Target, UPF0235 protein GYA66_12135 from Hyphomicrobiales: MAPLRTTPKGLFLDVKATPKAARAEVAGIRNGALLVKVTAAPEKGKANAAVAALLAKEMGIPKSAFELVTGDTDRNKSFRLVSHAEAVQSWLEGLRGRLHQE

Starting antibody Fv, numbered sequentially along each chain: VH: QVQLVQSGAEVKKPGASVKVSCKASGYNFIVSAINWVRQAPGQGLEWMGNIYPDDGKTNYNEKFKNRVTMTRDTSTSTVYMELSSLRSEDTAVYYCARRLAGLLLYWGQGTLVTVSS VL: DIVMTQSPDSLAVSLGERATINCKSSQSLYDSDFDVNLLTWYQQKPGQPPKLLIYWASERISGVPDRFSGSGSGTDFTLTISSLQAEDVAVYYCQNYLTEARTFGGGTKVEIK

Computed backbone of the complex, before any changes:
Amino acid sequence: MAPLRTTPKGLFLDVKATPKAARAEVAGIRNGALLVKVTAAPEKGKANAAVAALLAKEMGIPKSAFELVTGDTDRNKSFRLVSHAEAVQSWLEGLRGRLHQE
Amino acid sequence: QVQLVQSGAEVKKPGASVKVSCKASGYNFIVSAINWVRQAPGQGLEWMGNIYPDDGKTNYNEKFKNRVTMTRDTSTSTVYMELSSLRSEDTAVYYCARRLAGLLLYWGQGTLVTVSS
Amino acid sequence: DIVMTQSPDSLAVSLGERATINCKSSQSLYDSDFDVNLLTWYQQKPGQPPKLLIYWASERISGVPDRFSGSGSGTDFTLTISSLQAEDVAVYYCQNYLTEARTFGGGTKVEIK
């Protein structure tokens, strides 16, 4: 169920990130991805760390729950959920249920 | 379930101050900006400002910048909006609203502040 | 700050007929990073807080009937109620959320003719 994706290697969260934003925040779900804004610059893994930190804070789980799999230098990123998958699922269902009719 | 519960109605005289509280529950308090919006009787909605509870940073509508102060207490999951030097035109219902995904998705019940001599 | 201008100020429509509300912003609300327009529509009934209806100019919030539709882009936006029902009597507000200052339009009161 987007933006969560079941794979042979685990449960993946697909994210589209905008770096250099004025404030870090979740911006919604669109085209199968969780949209996020972060204040960090796009280079040298800073945006990746900022995305993981934002999501951890939003969901009330440790940042280590998110392992970057793809998108190191790309706005389109995928994180493997190495722990707390149920909390992430619950958080996403809450957001999706509020924003989507179907 | 997400709730924003505001303090009760207040009656104030011109020149006084009012401090309205907004207690949040049902989510991690520090992750969402709280916005304040007011509505004078028979009038439209007016954005007053917001506060980020994690670091306490604020953005104020320029109209209120010299008279409004927004604060938070993370130990009680409560934000406060204080408006000073009250005038009769400050008579309004004051709402707090939680920002999620950029949107004001959850609103408090409103607090009527009446300013009369 | 972005100025939001609604028209008309009030609108009387027969049950089952179309209601159309216009909103203009003083600058574009288009976000090229996500390819969306950062405009919301609210419904407010007396004694209640505003209720969010539409986000991204055209996306309905969960539970909003499909007779409500939003359209437009850039600076020009429209809320349409395709077949007005009695429970749709309310004041409707557009709001920018491109900037920190979440400014509102002046509101449009919709009544039954």
């Amino acid at each position: 169920m987007a933006p969560l994706r079941t794979t042979p290697k685990g449960l993946f969260l697909d994210v589209k990130a905008t770096p250099k934003a004025a404030r870090a925040e979740v911006a919604g779900i669109r085209n199968g991805a969780l949209l996020v804004k972060v204040t960090a610059a796009p280079e040298k893994g800073k945006a990746n760390a900022a995305v993981a930190a934002l999501l951890a804070k939003e969901m009330g789980i440790p940042k280590s729950a998110f392992e970057l799999v793809t998108g190191d230098t790309d706005r389109n990123k995928s994180f493997r959920l190495v722990s707390h998958a149920e909390a992430v699922q619950s958080w996403l269902e809450g957001l999706r249920g509020r924003l989507h009719q179907e | 379930q997400v709730q924003l519960v505001q303090s009760g109605a207040e009656v104030k005289k011109p020149g006084a101050s009012v401090k309205v509280s907004c207690k949040a529950s049902g989510y991690n308090f520090i992750v969402s900006a709280i916005n304040w919006v007011r509505q004078a009787p028979g009038q439209g909605l007016e954005w007053m400002g917001n506060i980020y509870p994690d670091d306490g940073k604020t953005n104020y509508n320029e109209k209120f910048k010299n008279r409004v102060t927004m604060t938070r207490d993370t130990s009680t999951s409560t934000v406060y909006m204080e408006l000073s030097s009250l005038r009769s035109e400050d008579t309004a219902v004051y709402y707090c609203a939680r920002r999620l995904a950029g949107l004001l998705l959850y609103w408090g019940q409103g607090t009527l502040v009446t300013v009369s001599s | 700050d972005i100025v939001m201008t609604q028209s008309p100020d009030s609108l009387a429509v027969s049950l089952g007929e179309r209601a159309t509300i216009n909103c203009k912003s003083s600058q574009s609300l288009y976000d090229s990073d996500f390819d969306v327009n950062l405009l919301t529509w609210y419904q407010q009934k007396p004694g209640q807080p505003p209720k969010l209806l539409i986000y991204w100019a055209s996306e309905r919030i969960s539970g909003v009937p499909d007779r409500f539709s939003g359209s437009g882009s850039g600076t020009d936006f429209t809320l349409t109620i395709s077949s007005l029902q009695a429970e749709d009597v309310a004041v409707y507000y557009c709001q920018n959320y491109l900037t920190e200052a979440r400014t509102f339009g002046g509101g449009t009161k919709v009544e039954i003719k």

All structures and changes in binding were predicted by computation, and none was checked by experiment.

## Step 1: heavy Y52S, light Y55R

Heavy Y52 lay against target R23, while light Y55 touched target L99 and hydrogen-bonded to its backbone. Replacing both made the design far less likely to bind, by the model, and the start remained the incumbent. No reliable complex emerged. Losing either aromatic contact may have been responsible.

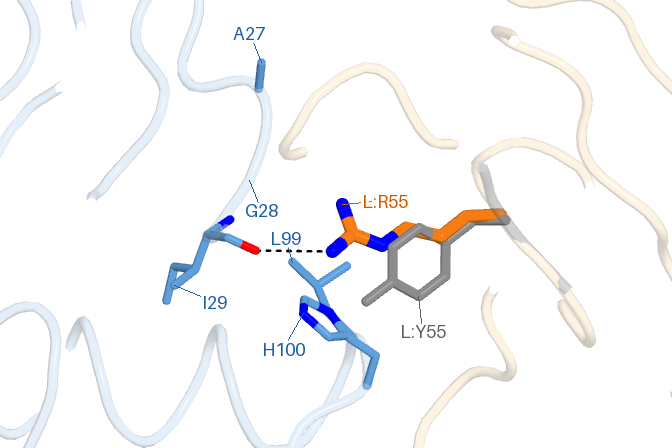
Light Y55R, with the old side chain gray, the new one orange, and target residues including L99 and H100 blue. The close-ups each come from a single predicted structure, whose polar contacts are dashed; some don't hold up in repeat predictions, and the text doesn't count them.

## Step 2: heavy V31T, light D31E

Heavy V31 rested on target K57 and E58, and light D31 formed a salt bridge with target K37. The model rated this variant more likely to bind, and it became the incumbent. Threonine kept the same neighbors, while glutamate made no lasting contact. A hydroxyl may suit the charged surface near heavy 31, but the contacts did not explain the gain.

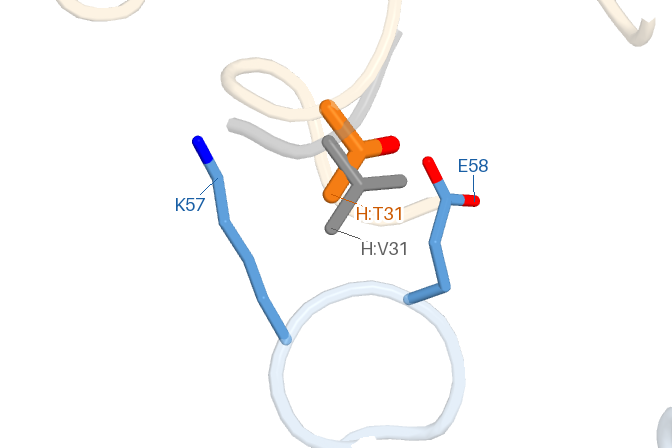
Heavy V31T beside target K57 and E58.

## Step 3: heavy D54Y, light I61V

Heavy D54 paired with target R23 and K57, and light I61 touched target L99. Predicted binding became far less likely, so the pair was dropped. The antibody shifted, with tyrosine meeting target G60 and valine target R98. These contacts probably did not repay the lost salt bridges.

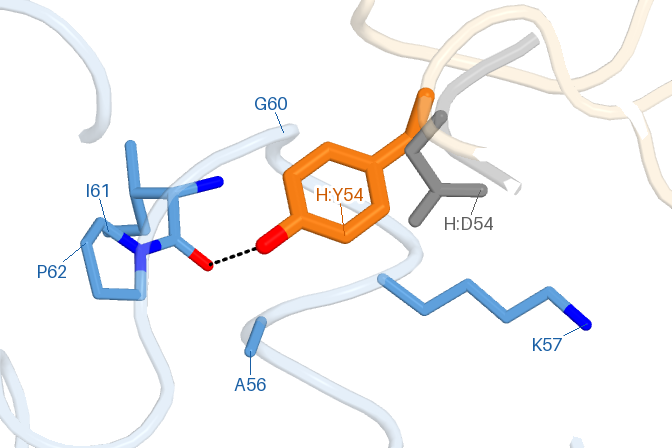
Heavy D54Y near target K57 and G60, with the old binder laid onto the new pose.

## Step 4: heavy D54Y, light V36I/L98F

Heavy D54 again started from its salt bridges; light V36 touched target R30, and light L98 had no stable partner. The modelled likelihood of binding was about unchanged, and the incumbent stayed. In a shifted pose, tyrosine covered target A56, K57 and G60 and hydrogen-bonded to the backbone of target I61. Light I36 only grazed the target, and light F98 made a backbone hydrogen bond with target R23. Gains and losses apparently balanced.

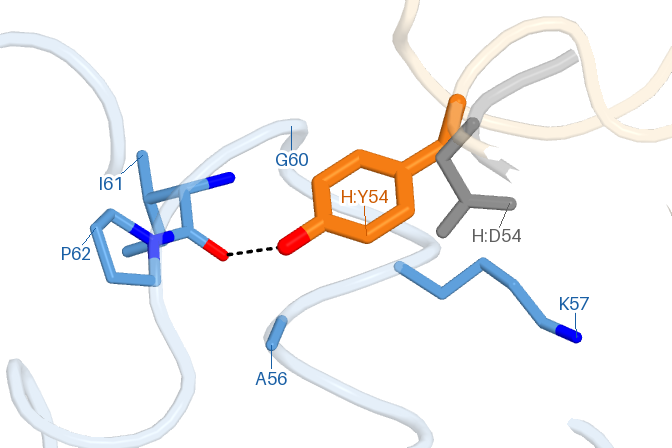
Heavy D54Y near target A56, K57, G60 and I61, with the old binder overlaid on the new pose.

## Step 5: heavy D54Y, light L98F

The salt-bridging heavy D54 and unengaged light L98 were replaced again, this time leaving light V36 in place. By the model, the result was less likely to bind than the incumbent and was discarded. The pose shifted, and tyrosine reached target A56, K57 and G60 without the hydrogen bond to target I61. Comparison with step 4 suggested that light V36I helped in this setting, perhaps indirectly.

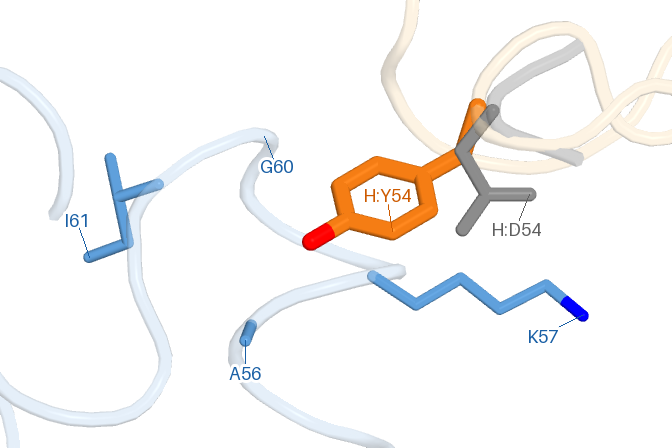
Heavy D54Y beside target A56, K57 and G60, with the old binder placed on the new pose.

## Step 6: light V36I/L39V

Light V36 sat against target R30, while light L39 had no regular contact. This variant was predicted to be about as likely to bind and was not kept. Isoleucine still met target R30, so its extra carbon seemed to add little here.

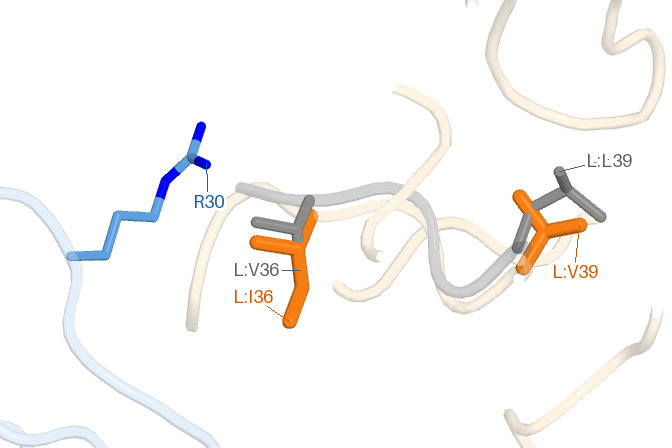
Light V36I/L39V with target R30.

## Step 7: heavy I30T/A101V, light I61F

Heavy I30 touched target K57, heavy A101 target A27, and light I61 target L99. The model judged binding less likely, and the incumbent held. Threonine only brushed target K57, and phenylalanine met target R98 and L99. Valine reached target V26, A27, G28, L95 and L99, but heavy L100 lost target L95 and heavy L105 lost target R98. The added bulk may have displaced these leucines.

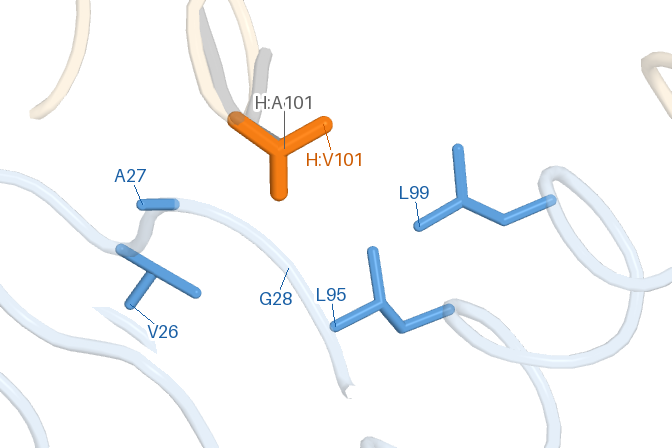
Heavy A101V among target V26, A27, G28, L95 and L99.

## Step 8: heavy T31K/A101V

Heavy T31 lay on target K57 and E58, and heavy A101 on target A27. The pair came out less likely to bind in the model and was set aside. Lysine added hydrogen bonds to the backbone of target K57 and E58. Valine spread its contacts as before, and heavy L100 again lost target L95. That repetition pointed to crowding, although heavy A101V was never tested alone.

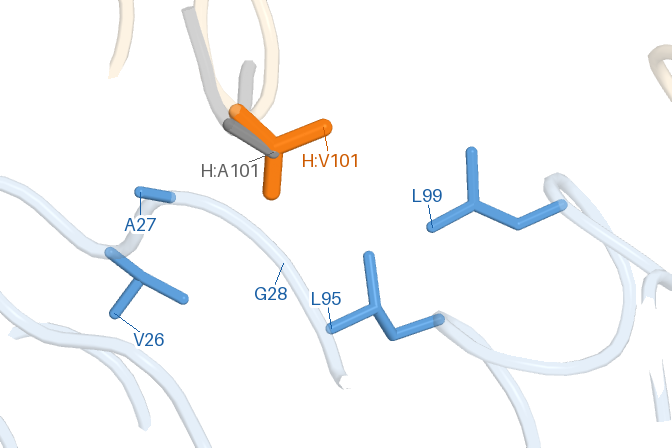
Heavy A101V with target A27, L95 and L99.

## Step 9: heavy A101N/L105K, light S62D

Heavy A101 touched target A27, heavy L105 lay along target R98 and L99, and light S62 hydrogen-bonded to the target backbone at G97, R98 and H100. Binding was computed to be far less likely, and nothing was carried forward. The antibody could not be placed reliably. Polar and charged groups probably suited this partly hydrophobic patch poorly, and lysine may have repelled target R98.

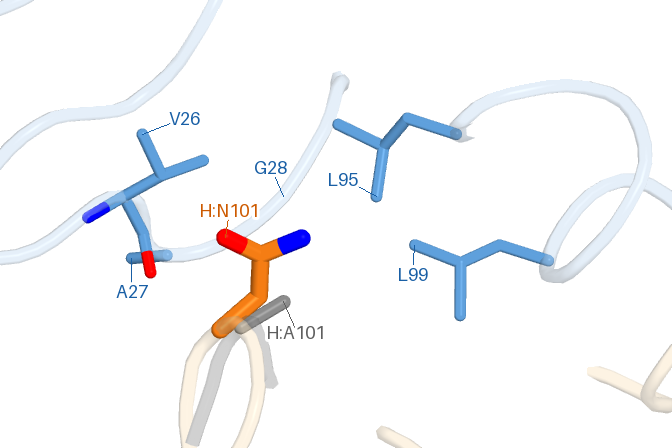
Heavy A101N near target A27, L95 and L99, with the variant laid onto the earlier pose.

## Step 10: heavy T31V, light E31L/L39V

Heavy T31 contacted target K57 and E58, while neither light residue had a steady partner. The model found the variant roughly as likely to bind, leaving the incumbent in place. Heavy V31 kept the same neighbors, light L31 skimmed target K37, and light V39 stayed unengaged. These positions appeared fairly tolerant.

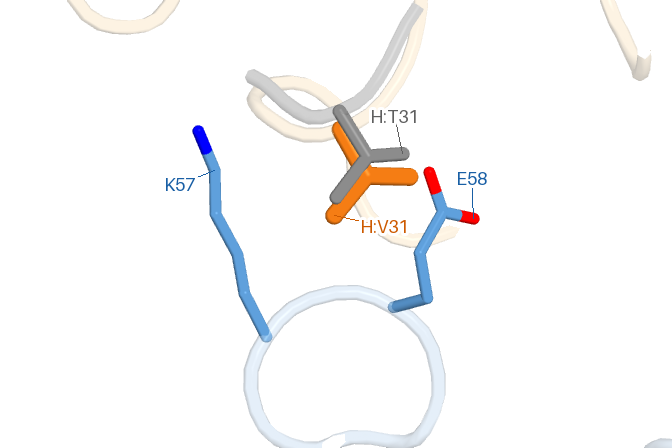
Heavy T31V beside target K57 and E58.

## Step 11: heavy R99Y, light D35T

Heavy R99 formed a salt bridge with target E25, and light D35 a backbone hydrogen bond with target R30. The mutations left the design far less likely to bind, by the model, and were rejected. No dependable pose remained. Losing the charge pair was a plausible cause, though the two effects were not separated.

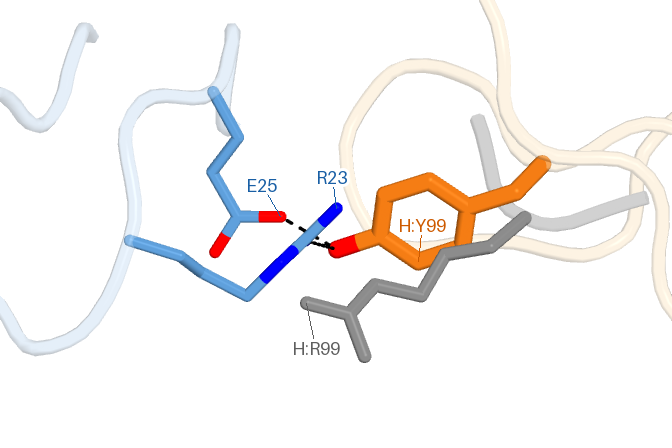
Heavy R99Y near target R23 and E25.

## Step 12: heavy D54Y, light V36I/L38E

Heavy D54 bridged to target R23 and K57, light V36 touched target R30, and light L38 had no consistent contact. This combination was predicted more likely to bind and became the incumbent. Tyrosine made the contacts seen in step 4, isoleucine lay against target R30, and light E38 formed salt bridges with target R23 and K37. The only difference from step 4 was light L38E in place of light L98F. The glutamate probably compensated for the acid that target R23 had lost.

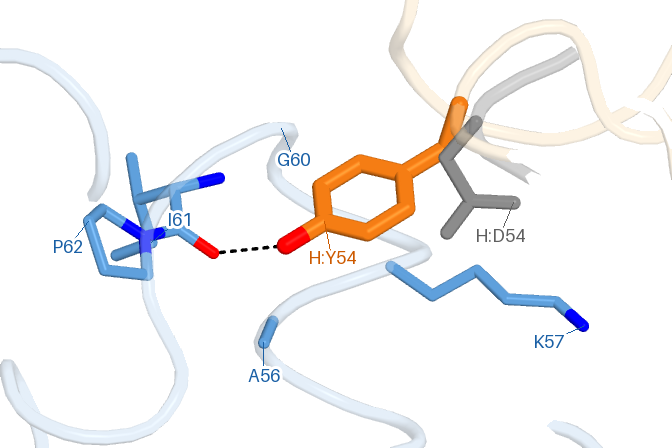
Heavy D54Y near target A56, K57, G60 and I61, with the old binder superposed on the new pose.

## Step 13: light L39V/I61V

Light L39 had no stable partner, and light I61 now only grazed target R98 and L99. Shortening both made binding more likely in the model, giving a new incumbent. Light V61 settled against target L99, as did heavy L103 and L105, while light V39 remained unengaged. The smaller residues may have allowed a closer fit. Both had appeared in earlier discarded variants, so their value probably depended on context.

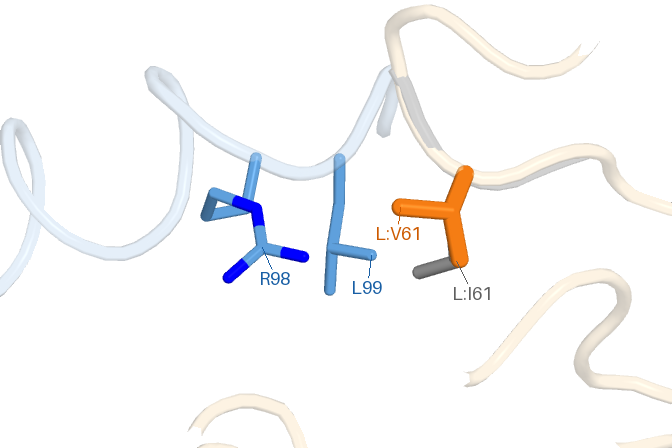
Light I61V beside target R98 and L99.

## Step 14: heavy S32F, light S62Q

Heavy S32 hydrogen-bonded to target E58 and light S62 to target R98, each through both backbone and side chain. The model rated the variant far less likely to bind, and the serines stayed. Phenylalanine reached target W91 but gave up the bonds to target E58. Glutamine kept the backbone pairing without the side-chain bond. Small hydroxyl residues seemed better suited to such close approaches.

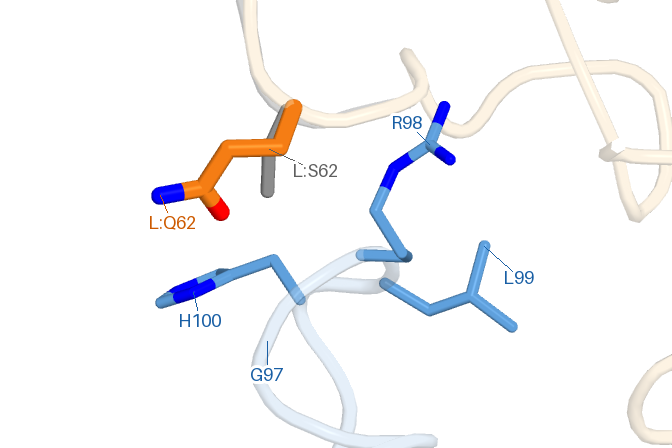
Light S62Q near target G97, R98, L99 and H100.

## Step 15: heavy Y52D, light D35S

Heavy Y52 now rested on target K57, and light D35 held target R30 by a salt bridge and a backbone hydrogen bond. Predicted binding became less likely, and the incumbent stood. Heavy D52 gained a salt bridge with target K57, but light S35 lost the one with target R30. Heavy S32 also lost its backbone pairing, and light E38 came close to the like-charged target E25. Together these costs probably outweighed the new bridge.

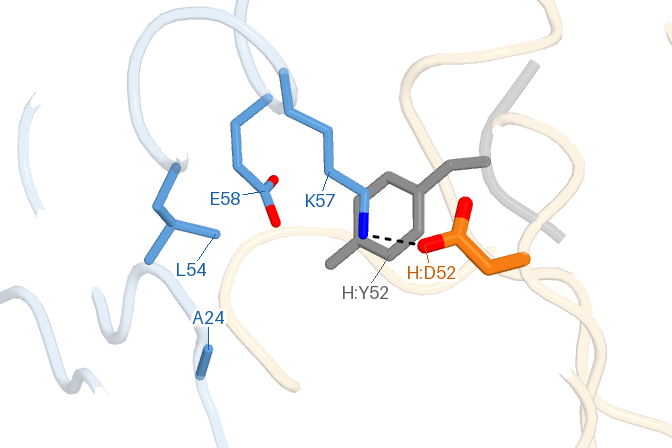
Heavy Y52D near target K57 and E58.

## The best design

The step 13 design, carrying heavy V31T/D54Y and light D31E/V36I/L38E/L39V/I61V, was the best overall. By the model it was far more likely to bind than the start, and its interface was predicted with confidence.

Its sequence: VH: QVQLVQSGAEVKKPGASVKVSCKASGYNFITSAINWVRQAPGQGLEWMGNIYPYDGKTNYNEKFKNRVTMTRDTSTSTVYMELSSLRSEDTAVYYCARRLAGLLLYWGQGTLVTVSS VL: DIVMTQSPDSLAVSLGERATINCKSSQSLYESDFDINEVTWYQQKPGQPPKLLIYWASERVSGVPDRFSGSGSGTDFTLTISSLQAEDVAVYYCQNYLTEARTFGGGTKVEIK

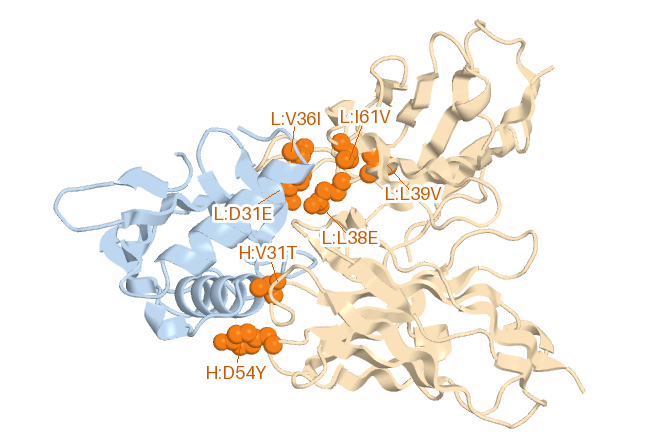
The final complex, with the target pale blue, the binder pale orange and the mutated side chains as orange spheres.

## What the target wanted

The predictions favored complementary charges: acids at light 31, 33, 35 and 38 facing target K37, R75, R30 and R23, and arginine at heavy 99 facing target E25. Aromatic residues supplied much of the packing, with light F34 and W56 on target L35, and heavy Y52 and Y54 around target K57. Tyrosine at heavy 54 was part of a gain only when light E38 engaged target R23.

Along target W91 to L99, the model preferred leucines at heavy 100, 103 and 105, tyrosines at heavy 106 and light 55, and a compact valine at light 61. It also favored keeping alanine at heavy 101 and hydrogen-bonding serines at heavy 32 and light 62.

The predictions argued against enlarging those small residues, adding charge beside target L99, or removing a salt bridge without supplying another partner. Because mutations came in groups, these single-position preferences remained inferences.